The target is an integrase from Gammaproteobacteria, possibly a single domain of it.

Target sequence: MKPLLLEIHRITNGYARKGGKDNRAQQQRRMLAFGEFCIAQGAHSLGQVGGKHVIRYYRSEPMAELSDRTREAHYYALKQLWKLAEKQGCPPKPFTAERRQLPKQNR

Starting nanobody, numbered sequentially along the chain: QVQLQESGGGLVQAGGSLRLSCAASGRTSSIYAMGWFRQAPGKEREFVAAISFLYEGTKYVDSVKGRFTISRDNSKNTVYLEMNSLKPEDTAVYYCGAGRVLWEQLPDPEKYQYWGQGTQVTVSS

Computed backbone of the complex, before any changes:
């Protein structure tokens, strides 16, 4: 198993086990999907991972084909990953198709 | 260890439908994806469809897009392949595979660690 996926497993296994329902186990799977993407981007550890990886992840082929609701569920999983990894701040939010089209103009 | 049990194969006329099931049991926490492959006599095992448990996305071989649908039971590690508008060229033994299979690896049978025994699908013209 690649070192980044091992790191994610190590810091998240306790969280995933304590949920009592499938929600936390599914959040861990979403964290691992992001880890797989980051490996393809050249990352070897969570210390090399940042907001730019998250933005690219939402635009990747598998993620772009999912519903907005499912992409949002991945965002909440990444928020929890940031917390468990003790990273600063929050990951970027996913874009919706409607929000990417036009900049806001003040009238 | 993971055990896979396929069911649902059979004989059907062209244009007909079948639903295959694959149930995973044992140490299922090691499963990142499950997929369906098929093998006709004298041919290599070819990719049909797979579902990633990580991304929650699906992949299909082009020849089955729009006719076959892979899905997962939310409460179990069971996947289904609904096969509609079946053609004689769909005739094969269908195998369920599972393992720590990553998104880019879904079509590659060599990346799957666990396999079922196979179920025969025969489509008559």
């Amino acid at each position: 198993m690649k070192p980044l996926l091992l790191e994610i497993h190590r810091i998240t296994n306790g969280y995933a086990r304590k949920g009592g329902k499938d929600n936390r186990a599914q959040q861990q799977r979403r964290m691992l999907a992001f880890g797989e993407f980051c490996i393809a981007q050249g990352a070897h550890s969570l210390g090399q991972v940042g907001g730019k990886h998250v933005i690219r992840y939402y635009r990747s082929e598998p993620m772009a084909e999912l519903s907005d609701r499912t992409r949002e569920a991945h965002y909440y999983a990444l928020k929890q990953l940031w917390k468990l990894a003790e990273k600063q701040g929050c990951p970027p939010k996913p874009f919706t198709a409607e929000r990417r089209q036009l900049p806001k103009q003040n009238r | 260890q993971v055990q896979l049990q396929e069911s649902g194969g059979g004989l059907v006329q062209a244009g007909g439908s079948l639903r295959l099931s694959c149930a995973a049991s044992g140490r299922t926490s090691s499963i990142y994806a499950m997929g369906w492959f098929r093998q006709a006599p004298g041919k290599e095992r070819e990719f049909v469809a797979a579902i990633s448990f990580l991304y929650e996305g699906t992949k299909y071989v082009d020849s089955v897009k729009g006719r076959f649908t892979i899905s997962r039971d939310n409460s179990k590690n069971t996947v289904y392949l609904e096969m509609n508008s079946l053609k004689p060229e769909d005739t094969a033994v269908y195998y369920c595979g599972a393992g720590r299979v990553l998104w880019e690896q879904l079509p590659d049978p060599e990346k799957y660690q666990y396999w079922g025994q196979g179920t025969q699908v025969t489509v008559s013209s």

All structures and effects described here come from computer predictions, and none has been confirmed by experiment.

Round 1 makes the nanobody mutations Tyr32→Arg/Arg100→Tyr. Tyr32, in the CDR1 loop, hydrogen bonds to the target's His9, while Arg100, in CDR3, rests against the target's Met1. Computed binding goes down sharply, and the pair is dropped. The model cannot place the mutant with confidence, so there are no new contacts to inspect, and either mutation could be responsible.

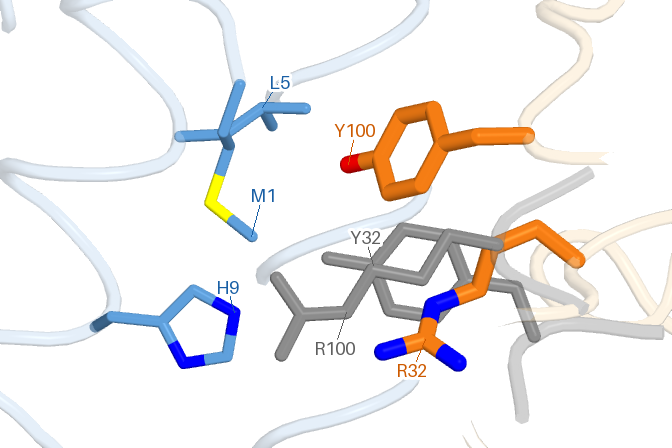
Tyr32→Arg/Arg100→Tyr near the target's Met1, Leu5 and His9, with old side chains in gray, new ones in orange and target residues in blue. Dashes in these pictures mark polar contacts in a single prediction; the text counts only contacts that most of the models share.

Round 2 returns to the starting design with Tyr32→Met/Tyr55→Phe. Tyr32 has its bond to His9, and Tyr55, in CDR2, hydrogen bonds to the backbone of the target's Ala33 and packs against Ala33, Glu36, Tyr57, Pro62 and Met63. The pair is predicted to be strongly deleterious and is set aside. No reliable pose emerges. Both replacements remove a hydroxyl group, so lost hydrogen bonding is a possible cause.

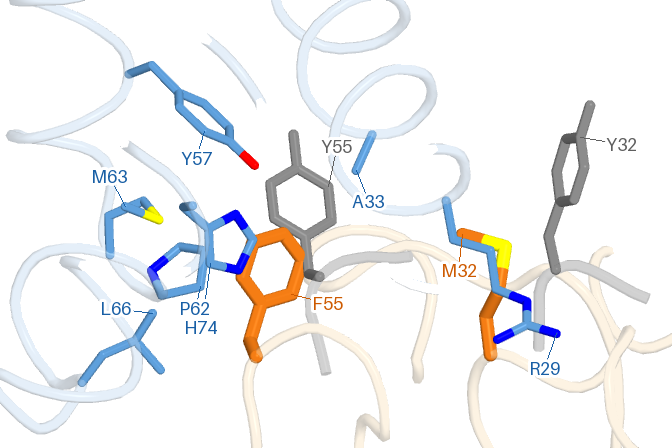
Tyr32→Met/Tyr55→Phe with target residues including Arg29, Ala33, Tyr57 and Pro62.

Round 3 brings Leu54→Pro/Pro107→Leu. Leu54, in CDR2, lies against the target's Arg29, Leu32 and Ala33, whereas Pro107, in CDR3, makes no lasting contact. Computed binding goes up, and this becomes the best design so far.

Pro54 packs against Arg29, Arg30 and Ala33, and its backbone hydrogen bonds to the target's His74. The nanobody's Thr28 and Ile31 gain backbone hydrogen bonds to Arg29, and Tyr32 settles against the target's Leu32. Meanwhile, the hydrogen bonds from Tyr32 to His9, Tyr55 to Ala33 and Glu56 to His74 disappear. Proline restricts the backbone and may hold CDR2 in a shape that seats the nanobody better. Leu107 stays clear of the target but could contribute indirectly.

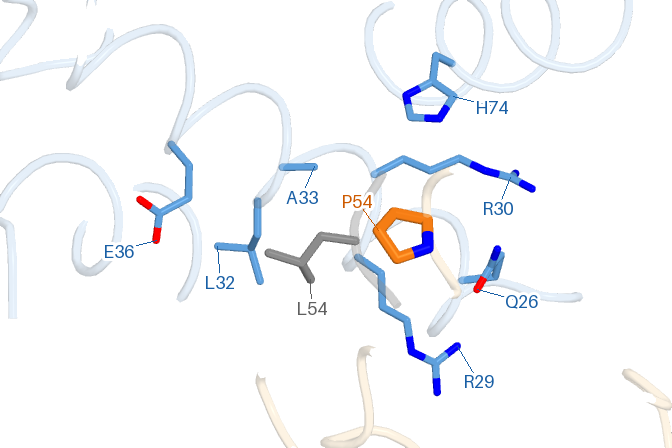
Leu54→Pro with target residues including Arg29, Arg30, Ala33 and His74.

Round 4 adds Glu56→Gln/Trp103→Tyr to that design. Glu56, in CDR2, forms a salt bridge with the target's Arg30, and Trp103, in CDR3, leans on the target's Pro62. These mutations are predicted to diminish binding greatly and are not kept. The mutant's placement is uncertain, but glutamine lacks the charge for a salt bridge and tyrosine offers a smaller ring, either of which might matter.

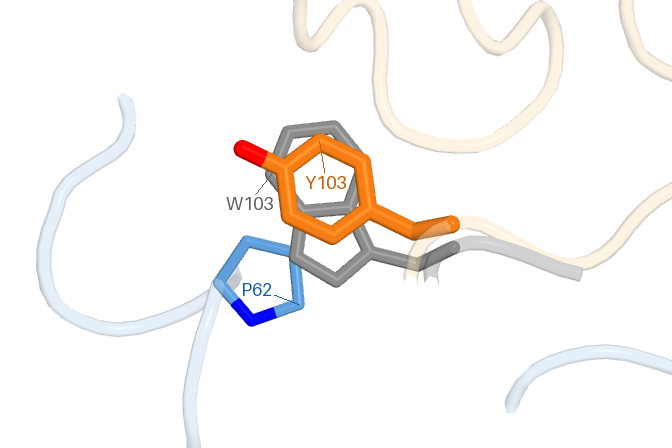
Trp103→Tyr beside the target's Pro62, overlaid on the earlier design's pose.

In round 5 the mutations are Ser29→Asp/Phe53→Glu. Ser29, in CDR1, only grazes the target's Ala25 and Arg29. Phe53, in CDR2, packs against Arg29 and makes a backbone hydrogen bond to the target's Gln26. Computed binding falls steeply, and the pair is discarded. There is no trustworthy pose. Acids might seem natural partners for arginine, but an aromatic ring lying along its side chain may be worth more here.

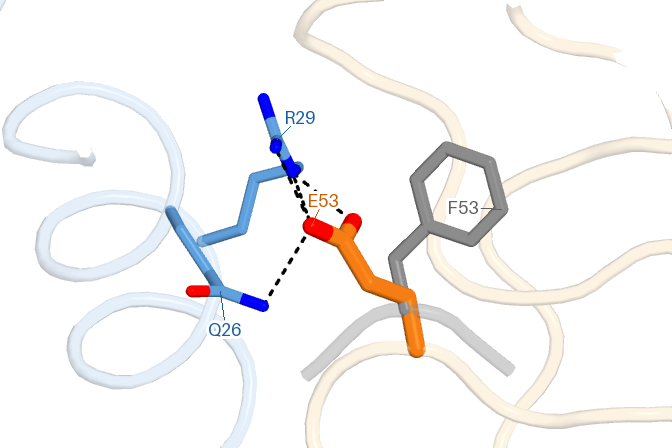
Phe53→Glu near the target's Gln26 and Arg29.

Round 6 tests Glu56→Asp/Trp103→Tyr, again at the salt bridge to Arg30 and the contact with Pro62. The result is predicted to be deleterious, so the round 3 design stays. Tyr103 still packs against Pro62, but Asp56 has no stable partner, and the nanobody's Tyr55 loses its packing with the target's Tyr57. Aspartate keeps the negative charge on a side chain one carbon shorter, which suggests that reach matters as well as charge.

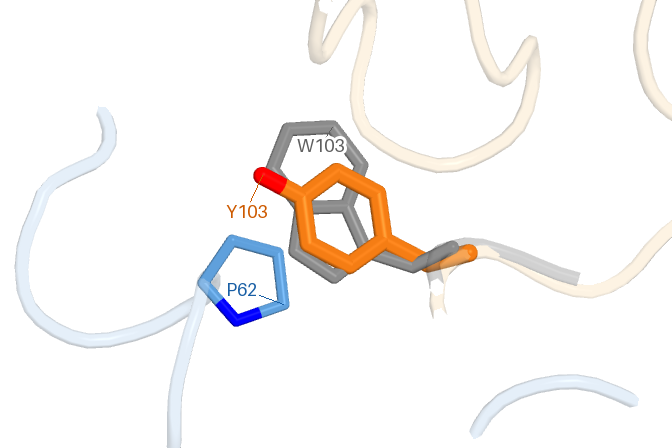
Trp103→Tyr beside the target's Pro62.

Round 7 combines Ile31→Trp/Glu56→Gln. Ile31, in CDR1, bonds to the target's Arg29 through the backbone, and Glu56 pairs with Arg30. Computed binding goes down, and neither mutation is carried forward.

Trp31 retains the backbone bond, while Gln56 merely brushes the target's Gln26, Arg30 and Thr70. Tyr32 gains a hydrogen bond and packing with the target's Glu36, but Thr28 and Pro54 lose their contacts with Arg29, and Tyr55 no longer packs against Tyr57. The missing salt bridge is a plausible cause that also fits rounds 4 and 6, although position 56 never changes alone.

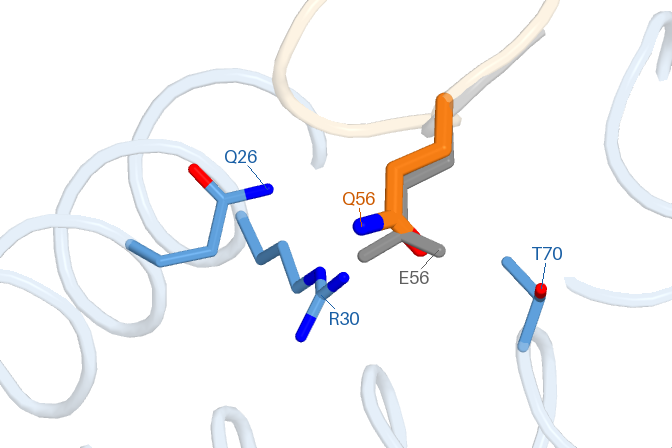
Glu56→Gln with the target's Gln26, Arg30 and Thr70.

Round 8 introduces Tyr32→Leu/Tyr55→Lys. In the best design so far, Tyr32 lies against the target's Arg29 and Leu32, and Tyr55 nestles among the target's Ala33, Tyr57, Pro62, Met63, Leu66 and His74. A large drop in computed binding follows, and the pair is rejected. The model finds no convincing arrangement. The surroundings of Tyr55 are mostly nonpolar and probably suit a flat ring better than a flexible, charged lysine, though losing Tyr32 may also hurt.

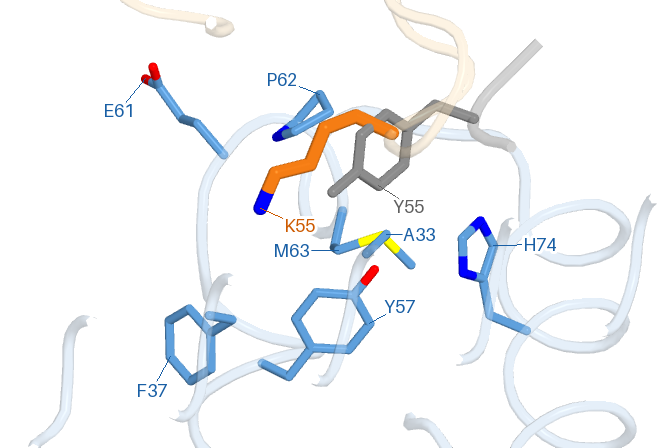
Tyr55→Lys among target residues including Tyr57, Pro62, Met63 and His74.

Round 9 changes neighbors in CDR2 with Phe53→Thr/Pro54→Tyr. Both original residues pack against the target's Arg29. Phe53 also bonds to Gln26, while Pro54 touches Arg30 and Ala33 and bonds to His74. The combination is predicted to diminish binding severely and is left behind. Without a dependable pose the cause is open, but threonine covers less surface than phenylalanine, and tyrosine may be too bulky for the space proline fills.

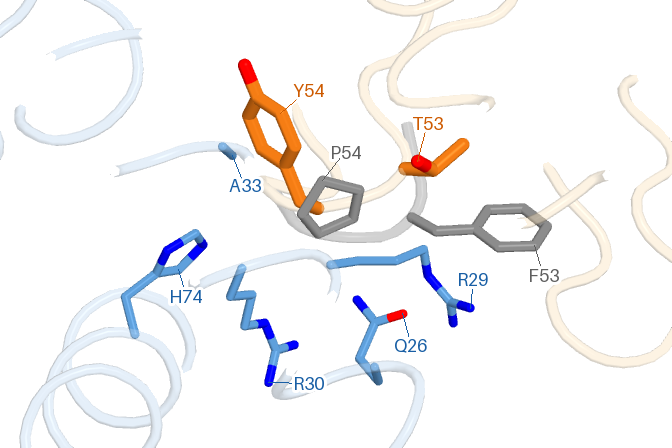
Phe53→Thr/Pro54→Tyr with the target's Gln26, Arg29, Arg30, Ala33 and His74.

For round 10 the pair is Ser29→Phe/Phe53→Tyr. Ser29 sits at the fringe of the target's Ala25 and Arg29, and Phe53 contacts Gln26 and Arg29. Computed binding goes far down, so the round 3 design remains in place. The predicted complex is too uncertain to interpret. Tyrosine preserves the ring at 53, so ring loss cannot explain this result; the added hydroxyl or the much larger residue at 29 may fit poorly.

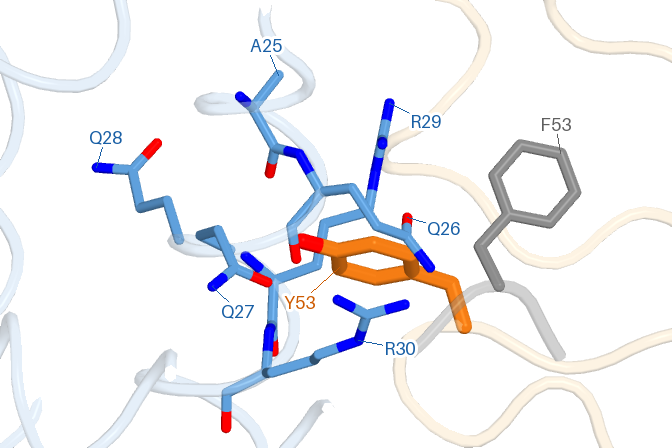
Phe53→Tyr near the target's Ala25 through Arg30, overlaid on the earlier design's pose.

Round 11 makes a single mutation in CDR3, Leu102→Phe, where the leucine packs against the target's Glu36. It is predicted to boost binding and gives the new best design so far.

Phe102 keeps the Glu36 contact and also reaches the target's Leu5, Leu32 and Ala33. Elsewhere, the nanobody's Tyr55 gains a hydrogen bond to the target's Tyr57, and Arg100 again rests on Met1. Because nothing else is mutated, the gain belongs to this substitution. The larger ring probably covers a hydrophobic patch that leucine leaves exposed.

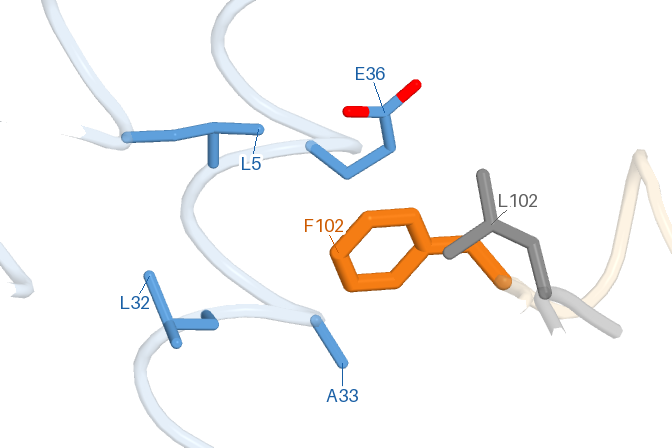
Leu102→Phe with the target's Leu5, Leu32, Ala33 and Glu36.

Round 12 builds on this with Tyr32→Thr/Tyr55→Pro. Tyr32 packs against the target's Arg29 and Leu32, and Tyr55 sits in its largely nonpolar site, bonded to the target's Tyr57. The mutations are predicted to be highly deleterious and are dropped. No credible pose results. Both replacements give up a broad aromatic surface, and a second consecutive proline could distort CDR2.

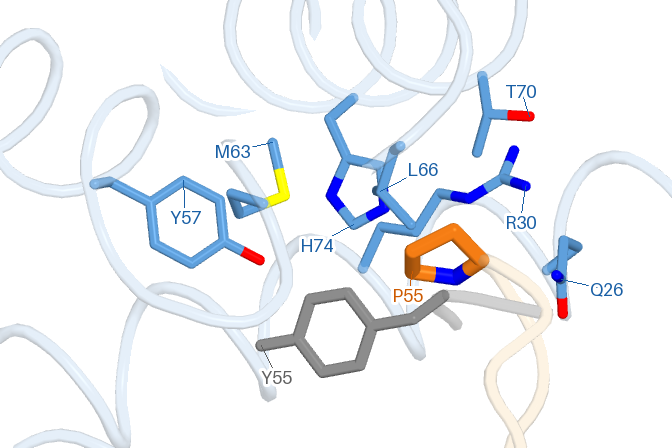
Tyr55→Pro with target residues including Tyr57, Met63, Leu66 and His74, overlaid on the earlier design's pose.

Round 13 applies Ile31→Tyr/Pro54→Trp. Ile31 has its backbone bond to the target's Arg29. Pro54 packs against Arg29, Arg30 and Ala33, with backbone bonds now to both Arg30 and His74. Computed binding drops heavily, and the round 11 design stands. The model cannot settle on a placement. Since position 31 takes tryptophan without losing the pose in round 7, crowding at 54 is the likelier explanation.

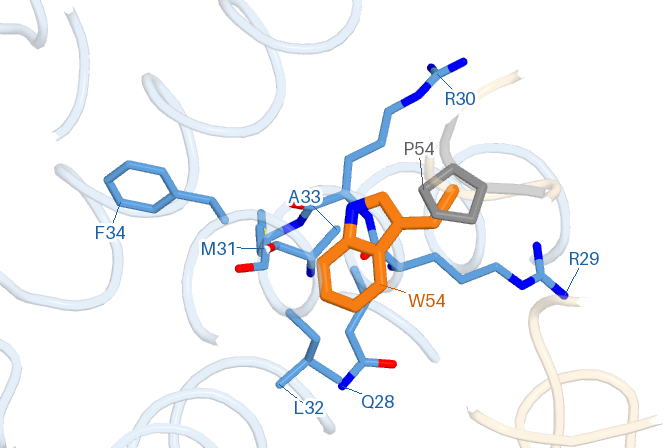
Pro54→Trp beside the target's Gln28 through Phe34, overlaid on the earlier design's pose.

Round 14 tries Gly57→Ala/Asp108→Glu, in CDR2 and CDR3 respectively. Neither original residue is in consistent contact with the target. The pair is predicted to be strongly beneficial and becomes the best design so far.

Ala57 now packs against the target's Pro62, while Glu108 remains out of contact. The new methyl group may fill a small gap, and replacing glycine may stiffen the loop. So modest a contact does not fully explain so large a gain, and Glu108 may share the credit.

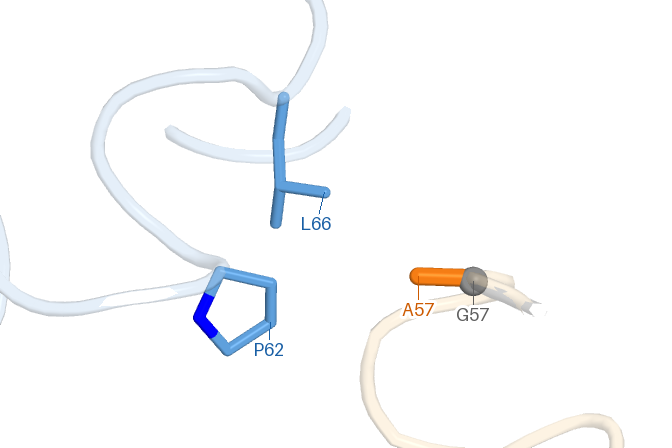
Gly57→Ala near the target's Pro62 and Leu66.

Round 15 alters CDR3 with Arg100→His/Trp103→Leu. Arg100 lies against the target's Met1, and Trp103 spans the target's Glu61 and Pro62. Computed binding goes down by a wide margin, and both mutations are discarded.

His100 scarcely reaches Met1, and Leu103 keeps Pro62 but loses Glu61. The hydrogen bond from Tyr55 to the target's Tyr57 and the packing of Ala57 on Pro62 also vanish. The smaller side chains seem to cover less of the target and may leave CDR2 less well supported.

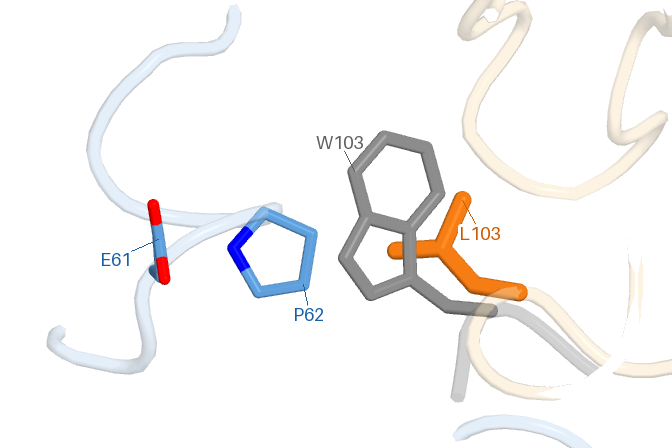
Trp103→Leu beside the target's Glu61 and Pro62.

Round 16 makes Pro54→His/Tyr55→Ser. Pro54 sits against the target's Arg29, Arg30 and Ala33 and bonds to His74, while Tyr55 contacts Tyr57, Pro62, Met63, Leu66 and His74. The pair is predicted to diminish binding drastically and is not retained. No pose can be trusted, but histidine would remove proline's backbone constraint, and serine would probably leave the tyrosine's site largely empty.

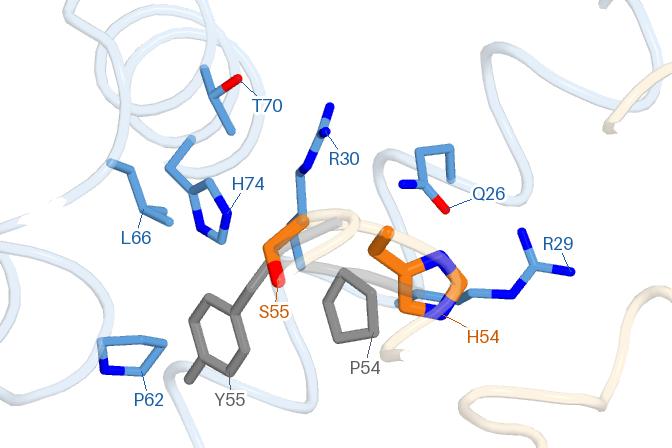
Pro54→His/Tyr55→Ser with target residues including Arg29, Arg30, Pro62 and His74, overlaid on the earlier design's pose.

The best design overall comes from round 14 and carries Leu54→Pro/Gly57→Ala/Leu102→Phe/Pro107→Leu/Asp108→Glu. Its computed binding is far above that of the start, and its interface is modelled with confidence.

Final sequence: QVQLQESGGGLVQAGGSLRLSCAASGRTSSIYAMGWFRQAPGKEREFVAAISFPYEATKYVDSVKGRFTISRDNSKNTVYLEMNSLKPEDTAVYYCGAGRVFWEQLLEPEKYQYWGQGTQVTVSS

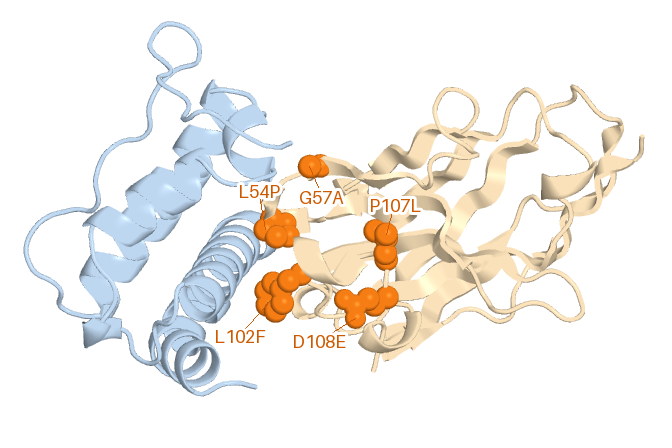
The whole final complex, with the target in pale blue, the nanobody in pale orange and side chains that differ from the start as orange spheres.

Against this target, the predictions favor an interface centered on CDR2: aromatic Phe53 against the target's Arg29, compact Pro54 beside Arg30 and Ala33, Tyr55 in the site lined by Tyr57, Met63 and Leu66, Glu56 reaching Arg30, and small Ala57 on Pro62. CDR1 supports it with backbone bonds from Thr28 and Ile31 to Arg29, and with Tyr32 against the target's Leu32. In CDR3 the predictions favor large side chains, with Phe102 on the hydrophobic patch around the target's Leu5 and Leu32, Trp103 over Glu61 and Pro62, and Arg100 against Met1.

They disfavor bulky rings at nanobody position 54, a shorter or uncharged residue at 56, smaller side chains at 100 and 103, and the replacements tried for Ser29 with Phe53 and for Tyr32 with Tyr55. Only Phe102 is tested on its own, so the other preferences are inferred from paired mutations and modelled contacts.